# A two-helix minibinder against a Flavobacterium rhodanese-like protein

The surface this binder covers, on a rhodanese-like domain-containing protein from Flavobacterium, runs from a loop and helix tip bearing an arginine, past a pair of acidic residues, to a largely nonpolar stretch of helix and strand. The binder, 80 residues long, lays two helices across it.

Target sequence: MKNQILKTSLTAIAFLWAVAVFSQGQSANVLLDAFYSKIKTQKSPQIIDARGPDEFALNHIEGAVNFNTKSEDFEKRVAALDSTKPVFIYSIAAYRSGLLSTELSKRGFSEVYILEGGIANWIGGGNLFTVI

Starting binder: MTPEELEKLLEKVFMAMVKRIVHDHKAARAAAHAAGGPSGNSPEDIILEALFRKRLAEVAKIFAKESSEIEREFKREQAQ

In silico complex, binder last:
Amino acid sequence: MKNQILKTSLTAIAFLWAVAVFSQGQSANVLLDAFYSKIKTQKSPQIIDARGPDEFALNHIEGAVNFNTKSEDFEKRVAALDSTKPVFIYSIAAYRSGLLSTELSKRGFSEVYILEGGIANWIGGGNLFTVI
Amino acid sequence: MTPEELEKLLEKVFMAMVKRIVHDHKAARAAAHAAGGPSGNSPEDIILEALFRKRLAEVAKIFAKESSEIEREFKREQAQ
């Protein structure tokens, strides 16, 4: 009896975790072509540069806004996003993009995409960017 | 080395590469103006801008390939 109650409880906990993961939406690291194609489907794409402000000032994807999990105005910036629409995140590698993606998923963002290879992959593909 | 430290290294290398290319571009623009060329939206300025963007794309493509390989090796070593 006690062992059956414990197994039932663990099964319910696992189910609740699965439901929570499903309802938070999912983030995915995507290749350049998929990232660009998904952005083009958006009238006002939500593009976030998760790098530092000096990196952003030097160059960035056209239309990106700059903030990350360490930004003083982080909560205000997240509140300005539409959680029902895709968010497109990039940095130089996966670390800062991953931290931001995790925070957005926790807040119920349904679609979060991370650019594999970061800003260098975007620029290397010949896509539009702002420099200086 | 931590993931954060790796990202800081990659950041510094890429920023240095971009800053060098930007510097060379500004020098090329300055040389064109010193030789009496027009400024702003001249045909020469358009050509120099295209060459600058092409060079940056070429270097960024190499960086993206090498940095991705470094990241994959780093993750493999941490999984052991």

All structures and binding outcomes here come from computation, with no measurement behind them. Each candidate is compared with the parent sequence, meaning the best design up to that point, and every replacement is in the binder.

## Candidate 1: F14Y

F14, on the first helix, rests against the target's nonpolar I92, I119, A120 and I123. F14Y is expected to weaken binding sharply. The variant cannot be placed on the target with confidence, so it offers no contacts to interpret. The added hydroxyl may be hard to accommodate in this version of the interface, and the parent sequence stays.

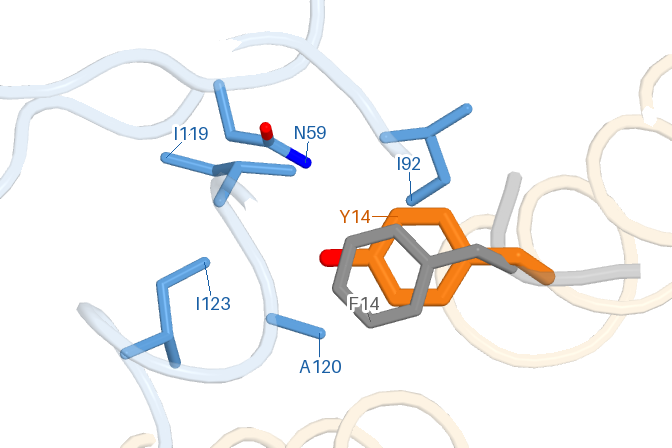
F14Y laid onto the parent's pose near target N59, I92, I119, A120 and I123, with the old side chain gray, the new one orange and target residues blue. These views use one predicted model apiece and draw its polar contacts as dashes; only those that persist from model to model count as bonds in the text.

## Candidate 2: G36V

G36, in the first helix, has no persistent contact with the target. With valine here, the predicted outcome is an improvement in binding. V36 makes no lasting contact either, but the binder shifts its position. The contacts do not explain the gain, which may come indirectly from restricting a flexible glycine backbone. G36V joins the parent sequence.

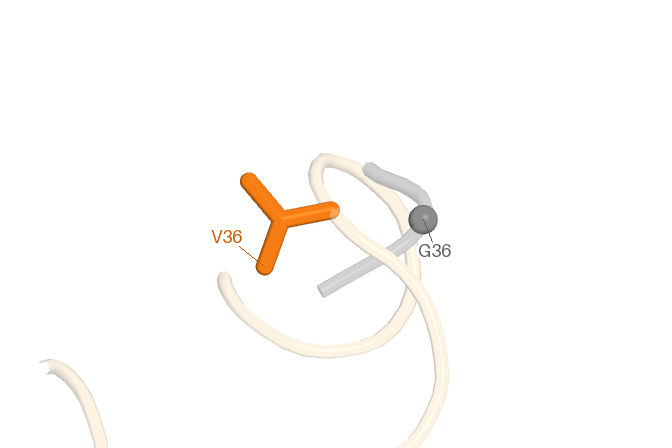
G36V with the old binder laid onto the new pose, and no target residue near enough to draw.

## Candidate 3: A64P/E73G

On the second helix, A64 sits against target A120 and N121, while E73 has no regular partner on the target. Grafting A64P/E73G onto the parent sequence greatly loosens its predicted grip. No reliable pose emerges. Proline interrupts helical hydrogen bonding and glycine adds flexibility, so either could unsettle the helix. Neither is kept.

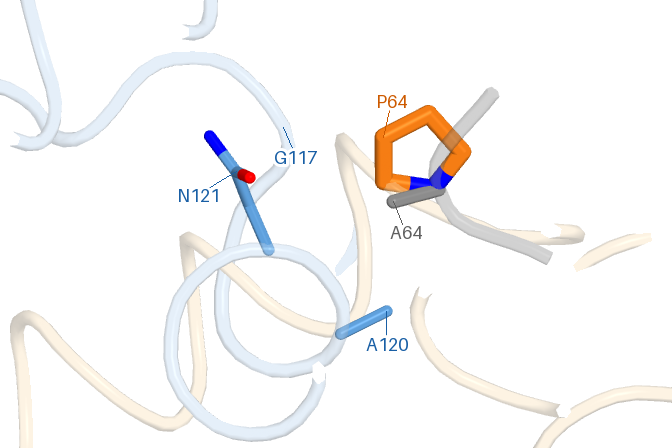
A64P laid onto the parent's pose beside target G117, A120 and N121.

## Candidate 4: A64H

This candidate changes only A64, the small side chain facing target A120 and N121. With histidine in its place, binding would probably be severely compromised. The placement of the binder becomes uncertain. A ring may be awkward where the two helices approach so closely, and alanine stays.

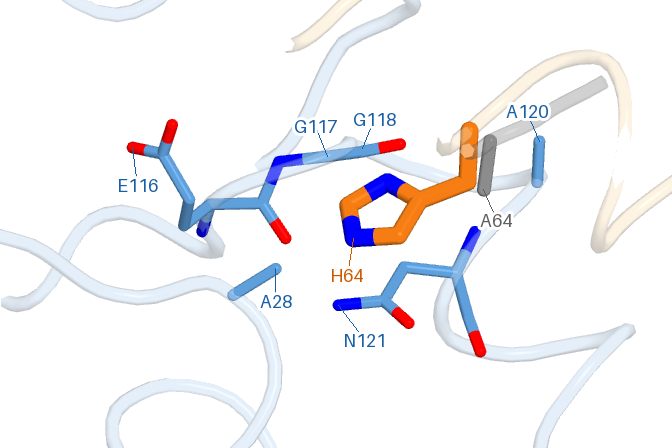
A64H laid onto the parent's pose, with target residues including E116, G117, A120 and N121.

## Candidate 5: E7Q

E7, on the first helix, lies against target I92, A93, Y95 and R96. It hydrogen-bonds to S91 and to the backbone of A93, Y95 and R96, and forms a salt bridge with R96. E7Q is expected to weaken binding greatly, and it yields no trustworthy pose. Glutamine has nearly the same shape, which suggests that the charge matters: backbone NH groups at a helix tip, next to an arginine, make a natural site for a carboxylate. E7 is retained.

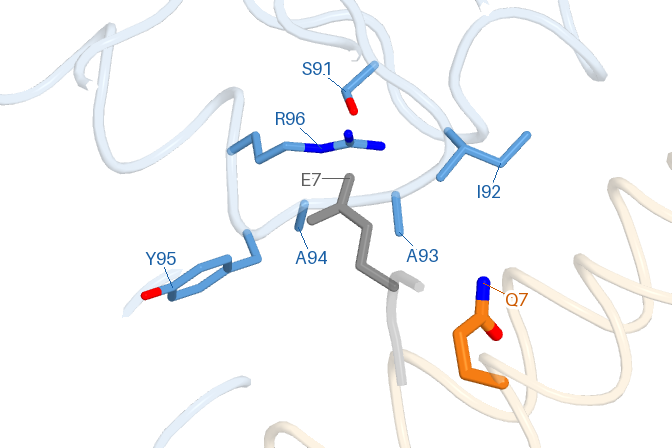
E7Q laid onto the parent's pose at target S91 through R96.

## Candidate 6: E71G/F74N

E71, on the second helix, hydrogen-bonds to the backbone of target A94, and nearby F74 has no stable target contact. The two become glycine and asparagine, and the computed outcome is a steep decline in binding.

The binder moves, leaving G71 only grazing target A93 and A94. N74 bonds to the backbone of target A93, and the binder's S67 meets target G117 and bonds to its backbone and that of I92. These new bonds apparently cannot offset the lost glutamate, a less stable helix, or both. The pair is dropped.

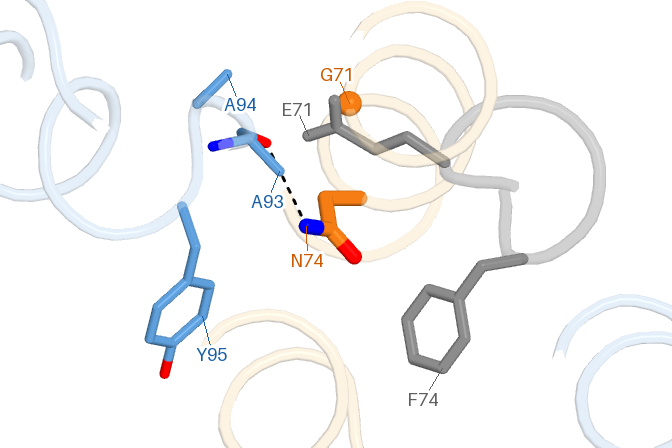
E71G/F74N near target A93, A94 and Y95, with the old binder laid onto the new pose.

## Candidate 7: E73D/R76P

E73 and R76 lie late in the second helix, and neither consistently touches the target. Adding E73D/R76P to the parent sequence substantially loosens its modelled hold, with no dependable pose. Aspartate favors helices less than glutamate does and proline breaks them, so the damage may be structural, though their shares cannot be separated. Both are discarded.

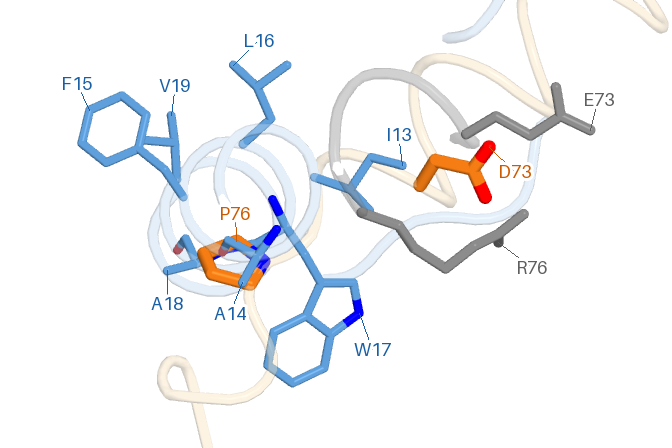
R76P and E73D laid onto the parent's pose, with target I13 through V19.

## Candidate 8: E7V

E7 is the glutamate bonded to target S91, R96 and the backbone between them. If it became valine, binding would probably be badly compromised. The complex no longer settles into a credible arrangement. Valine offers neither charge nor side-chain hydrogen bonds, so this result agrees with E7Q in pointing to the carboxylate. The parent sequence is unchanged.

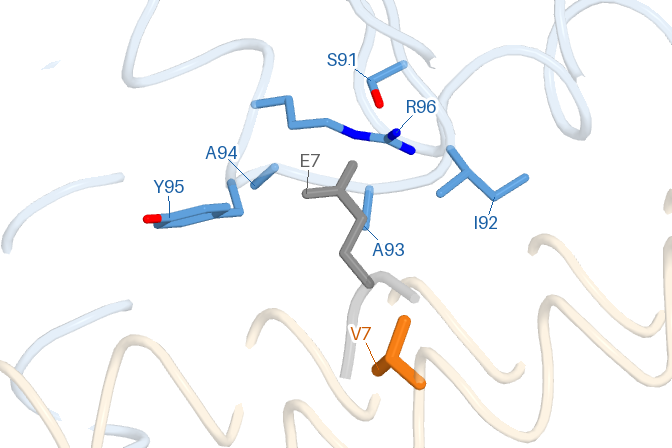
E7V laid onto the parent's pose at target S91 through R96.

## Candidate 9: L56K/E71I

In the second helix, L56 leans on target F129, and E71 bonds to the backbone of target A94. L56K/E71I is expected to weaken binding drastically. The binder's position is unresolved. One replacement brings charge to a nonpolar contact and the other removes a hydrogen-bonding group, so either could be responsible. Neither goes forward.

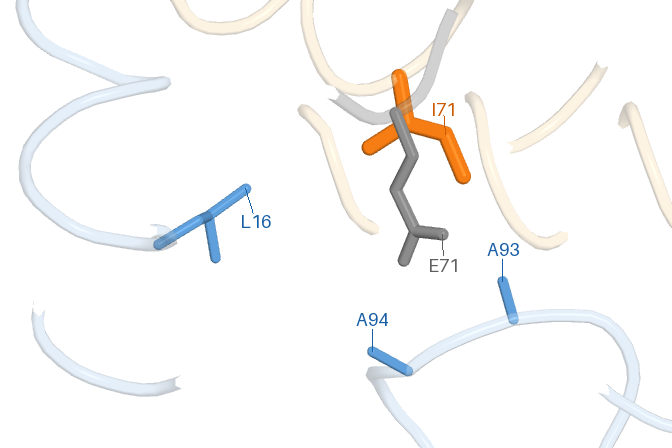
E71I laid onto the parent's pose near target L16, A93 and A94.

## Candidate 10: E71L

Here E71, with its bond to the backbone of target A94, is replaced alone. With leucine, the predicted outcome is a decline in binding. The pose shifts, L71 touches target A93, and the binder's E7 picks up a bond to the A94 backbone. Nonpolar contact seems a poor exchange for the glutamate's own hydrogen bond, so E71 stays.

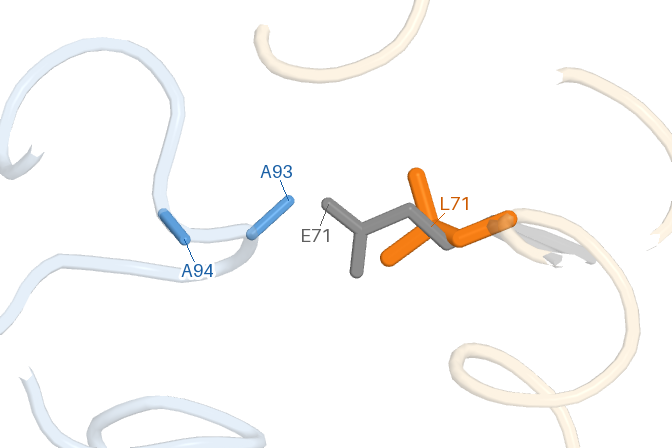
E71L beside target A93 and A94.

## Candidate 11: E11S

E11, on the first helix, forms a salt bridge with target R96, but it also touches E55 and sits close to the negative charges of both D54 and E55. Grafting E11S onto the parent sequence tightens its predicted grip. The binder adjusts its position, and S11 hydrogen-bonds to target E55. Relief from repulsion, together with the new bond, probably outweighs the lost salt bridge. The parent sequence now carries G36V/E11S.

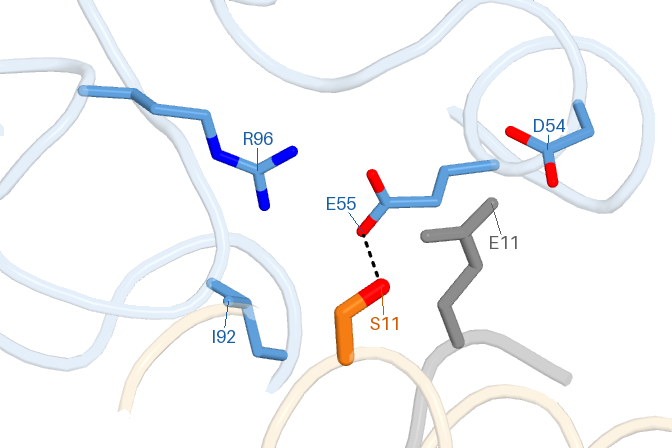
E11S among target D54, E55, I92 and R96.

## Candidate 12: F14Y/R53H

F14 now contacts target I92, I119 and A120, while R53, on the second helix, bonds to the backbone of target F129. If F14Y/R53H were made, binding would probably be improved. Y14 keeps those nonpolar contacts and also reaches target N59, forming a hydrogen bond. H53 rests against F129 in place of the backbone bond.

F14Y alone fared very poorly in the starting binder, so its effect seems to depend on context. G36V, E11S or R53H may let the hydroxyl find its partner, and the gain cannot be assigned to either new replacement alone. Both join the parent sequence.

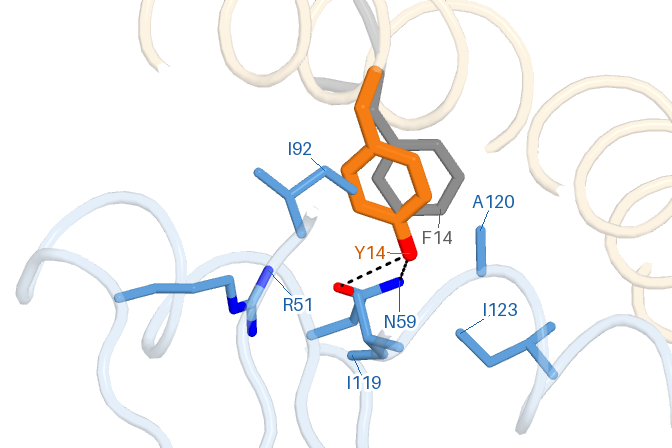
F14Y among target R51, N59, I92, I119, A120 and I123.

## Candidate 13: M15F/A64H

M15, on the first helix, lies across target D54, E55 and L58, and A64 faces target A120 and N121. M15F/A64H is expected to weaken binding considerably. F15 keeps the same neighbors, while H64 bonds to target E116 and touches N121 but not A120.

Elsewhere, the binder's S11 gains a bond to target R96 and its V22 meets V131. However, Y14 loses its packing against target N59, and E71 its bond to the A94 backbone. The added bulk may disturb the fit of both helices, and the pair is set aside.

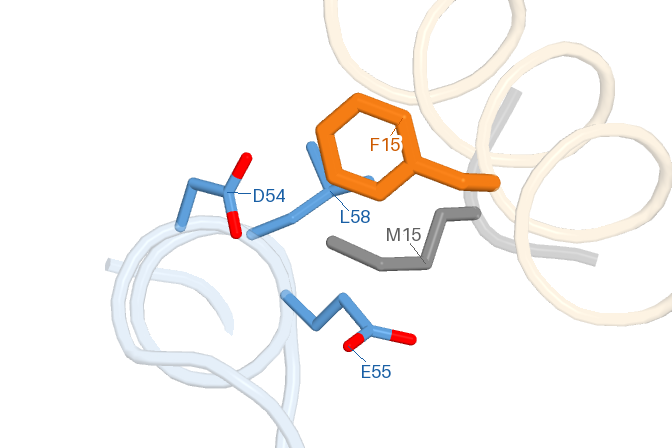
M15F against target D54, E55 and L58, with the old binder laid onto the new pose.

## Candidate 14: S11Y

S11 hydrogen-bonds to target E55. It becomes tyrosine, and the modelled outcome is a large decline in binding, without a convincing pose. Both side chains carry a hydroxyl, but the ring is probably too large for the space between target E55 and R96. Serine remains.

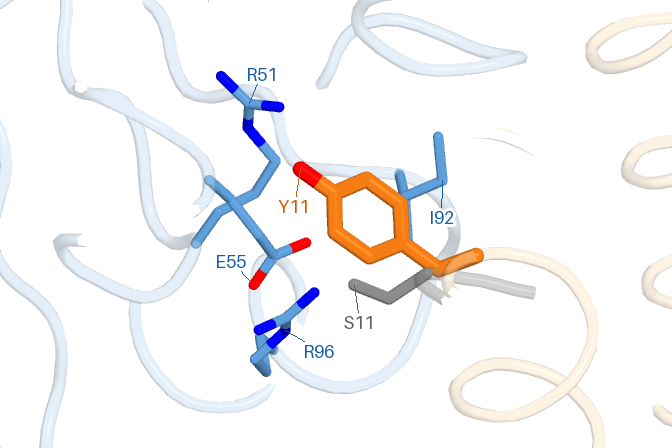
S11Y laid onto the parent's pose near target R51, E55, I92 and R96.

## Candidate 15: A64H

A64 still contacts target A120 and N121, in a parent sequence that has changed since candidate 4. Introducing A64H loosens the predicted grip. This time a pose forms: H64 bonds to target E116 and N121 and lies against G117, A120 and N121, while the binder's S68 also bonds to E116. The added contacts do not explain the decline, though fitting the ring into a tight space may cost more than they return. Alanine is kept.

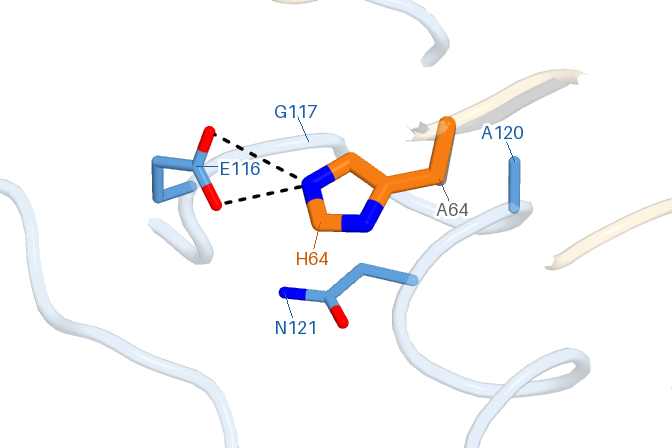
A64H near target E116, G117, A120 and N121, with the old binder laid onto the new pose.

## Candidate 16: Y14A

Y14 bonds to target N59 and fills the space beside I92, I119 and A120. If it were cut back to alanine, binding would probably be compromised. A14 reaches only target I92. The binder's H53 loses target F129, and its L56 trades I123 for V131. The ring appears both to fill the site and to help seat the second helix, so Y14 stays.

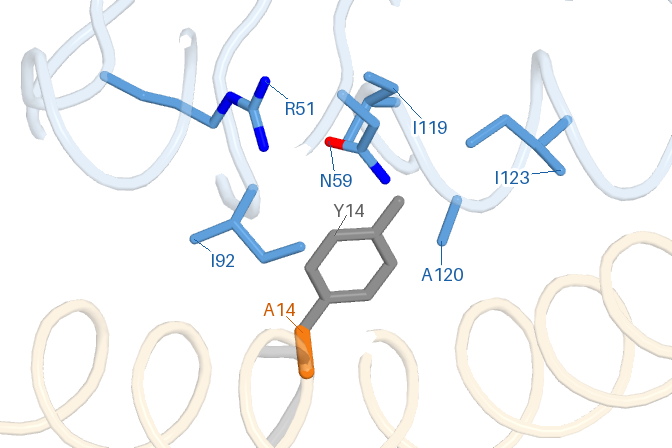
Y14A among target R51, N59, I92, I119, A120 and I123.

## Candidate 17: E7N

E7 retains its salt bridge to target R96 and its hydrogen bonds along S91 to R96. E7N is expected to weaken binding. N7 touches target Y95 and R96 without any of those bonds, and the binder's Y14 loses its packing against N59. Like glutamine and valine, asparagine lacks the charge this site seems to need. Its milder penalty may reflect the different parent sequence, and it is not adopted.

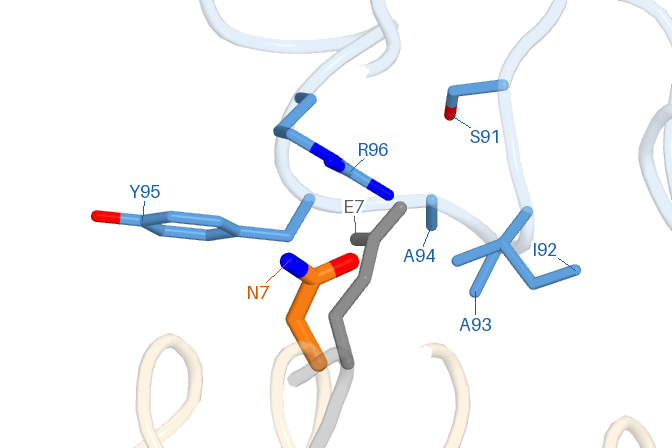
E7N at target S91 through R96.

## Candidate 18: A64V

A64, against target A120 and N121, is changed to valine. The predicted outcome is essentially no change in binding. V64 meets the same residues, suggesting room for a modestly larger side chain, although histidine was unfavorable. With no clear gain, the parent sequence keeps alanine.

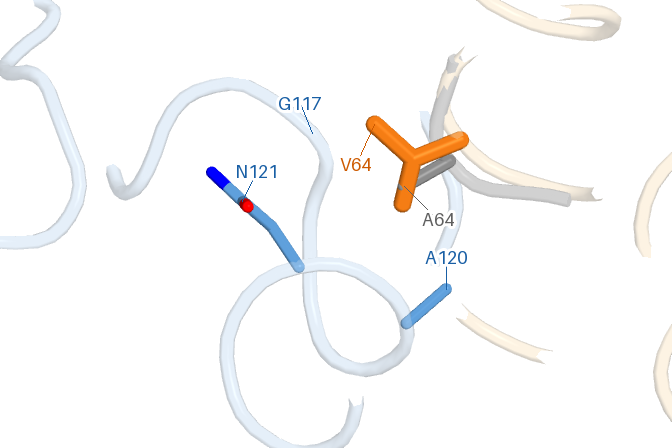
A64V beside target G117, A120 and N121.

## Candidate 19: A57Q

A57, on the second helix, only brushes target I123 and G124. Grafting A57Q onto the parent sequence leaves its predicted grip about the same. Q57 bonds to the backbone of target G124 and contacts G124 and G126, while the binder's L56 loses I123. These changes may cancel, and A57Q is not carried forward.

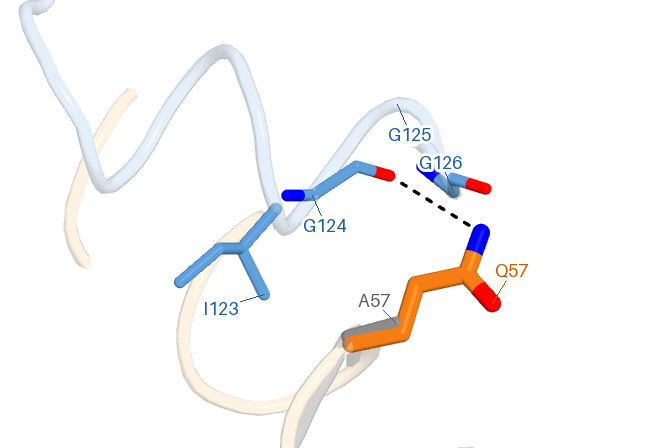
A57Q beside target I123, G124, G125 and G126.

## The final design: E11S/F14Y/G36V/R53H

The best design is candidate 12. It is predicted to bind far better than the starting binder, and its interface is modelled with confidence.

Final sequence: MTPEELEKLLSKVYMAMVKRIVHDHKAARAAAHAAVGPSGNSPEDIILEALFHKRLAEVAKIFAKESSEIEREFKREQAQ

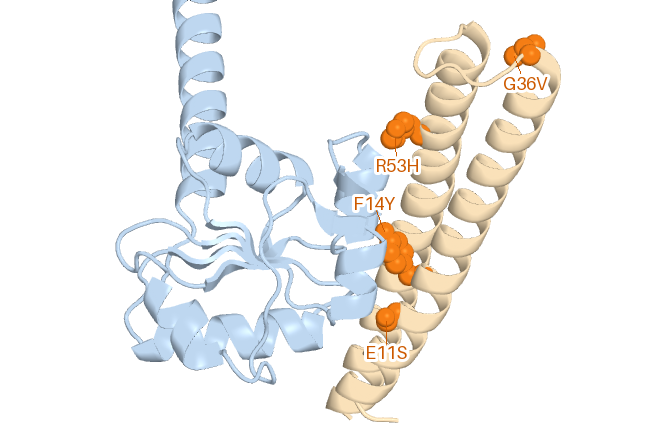
The whole final complex, with the target pale blue, the binder pale orange and the side chains that differ from the start shown as orange spheres.

## What this target wants from a binder

The predictions favor glutamate at binder position 7, bonded to target S91, R96 and the neighboring backbone, and another at 71 for the backbone of A94. Position 11, facing target D54 and E55, does best with a small, neutral hydrogen-bond donor. Position 14 favors an aromatic ring over target I92, I119 and A120, with tyrosine also reaching N59 in the final setting. Position 64 suits a small nonpolar residue, alanine or valine.

Around these, the binder's E4 pairs with target K70, its M15 and V18 cover L58, and its F52, H53, L56, A60 and F63 line the nonpolar surface formed by target I92, A120, I123, F129 and V131. Most of these supporting positions are not tested individually. Valine is favored over glycine at 36, away from the interface.

The predictions argue against removing the charge at 7, placing an acid or a large ring at 11, shrinking 14 to alanine, and putting histidine at 64 or leucine at 71. Every candidate that adds proline or glycine to the second helix also fares poorly, though always alongside another replacement. Extra hydrogen bonds alone do not ensure better predicted binding, and a replacement that fails in one parent sequence can belong to an improvement in another.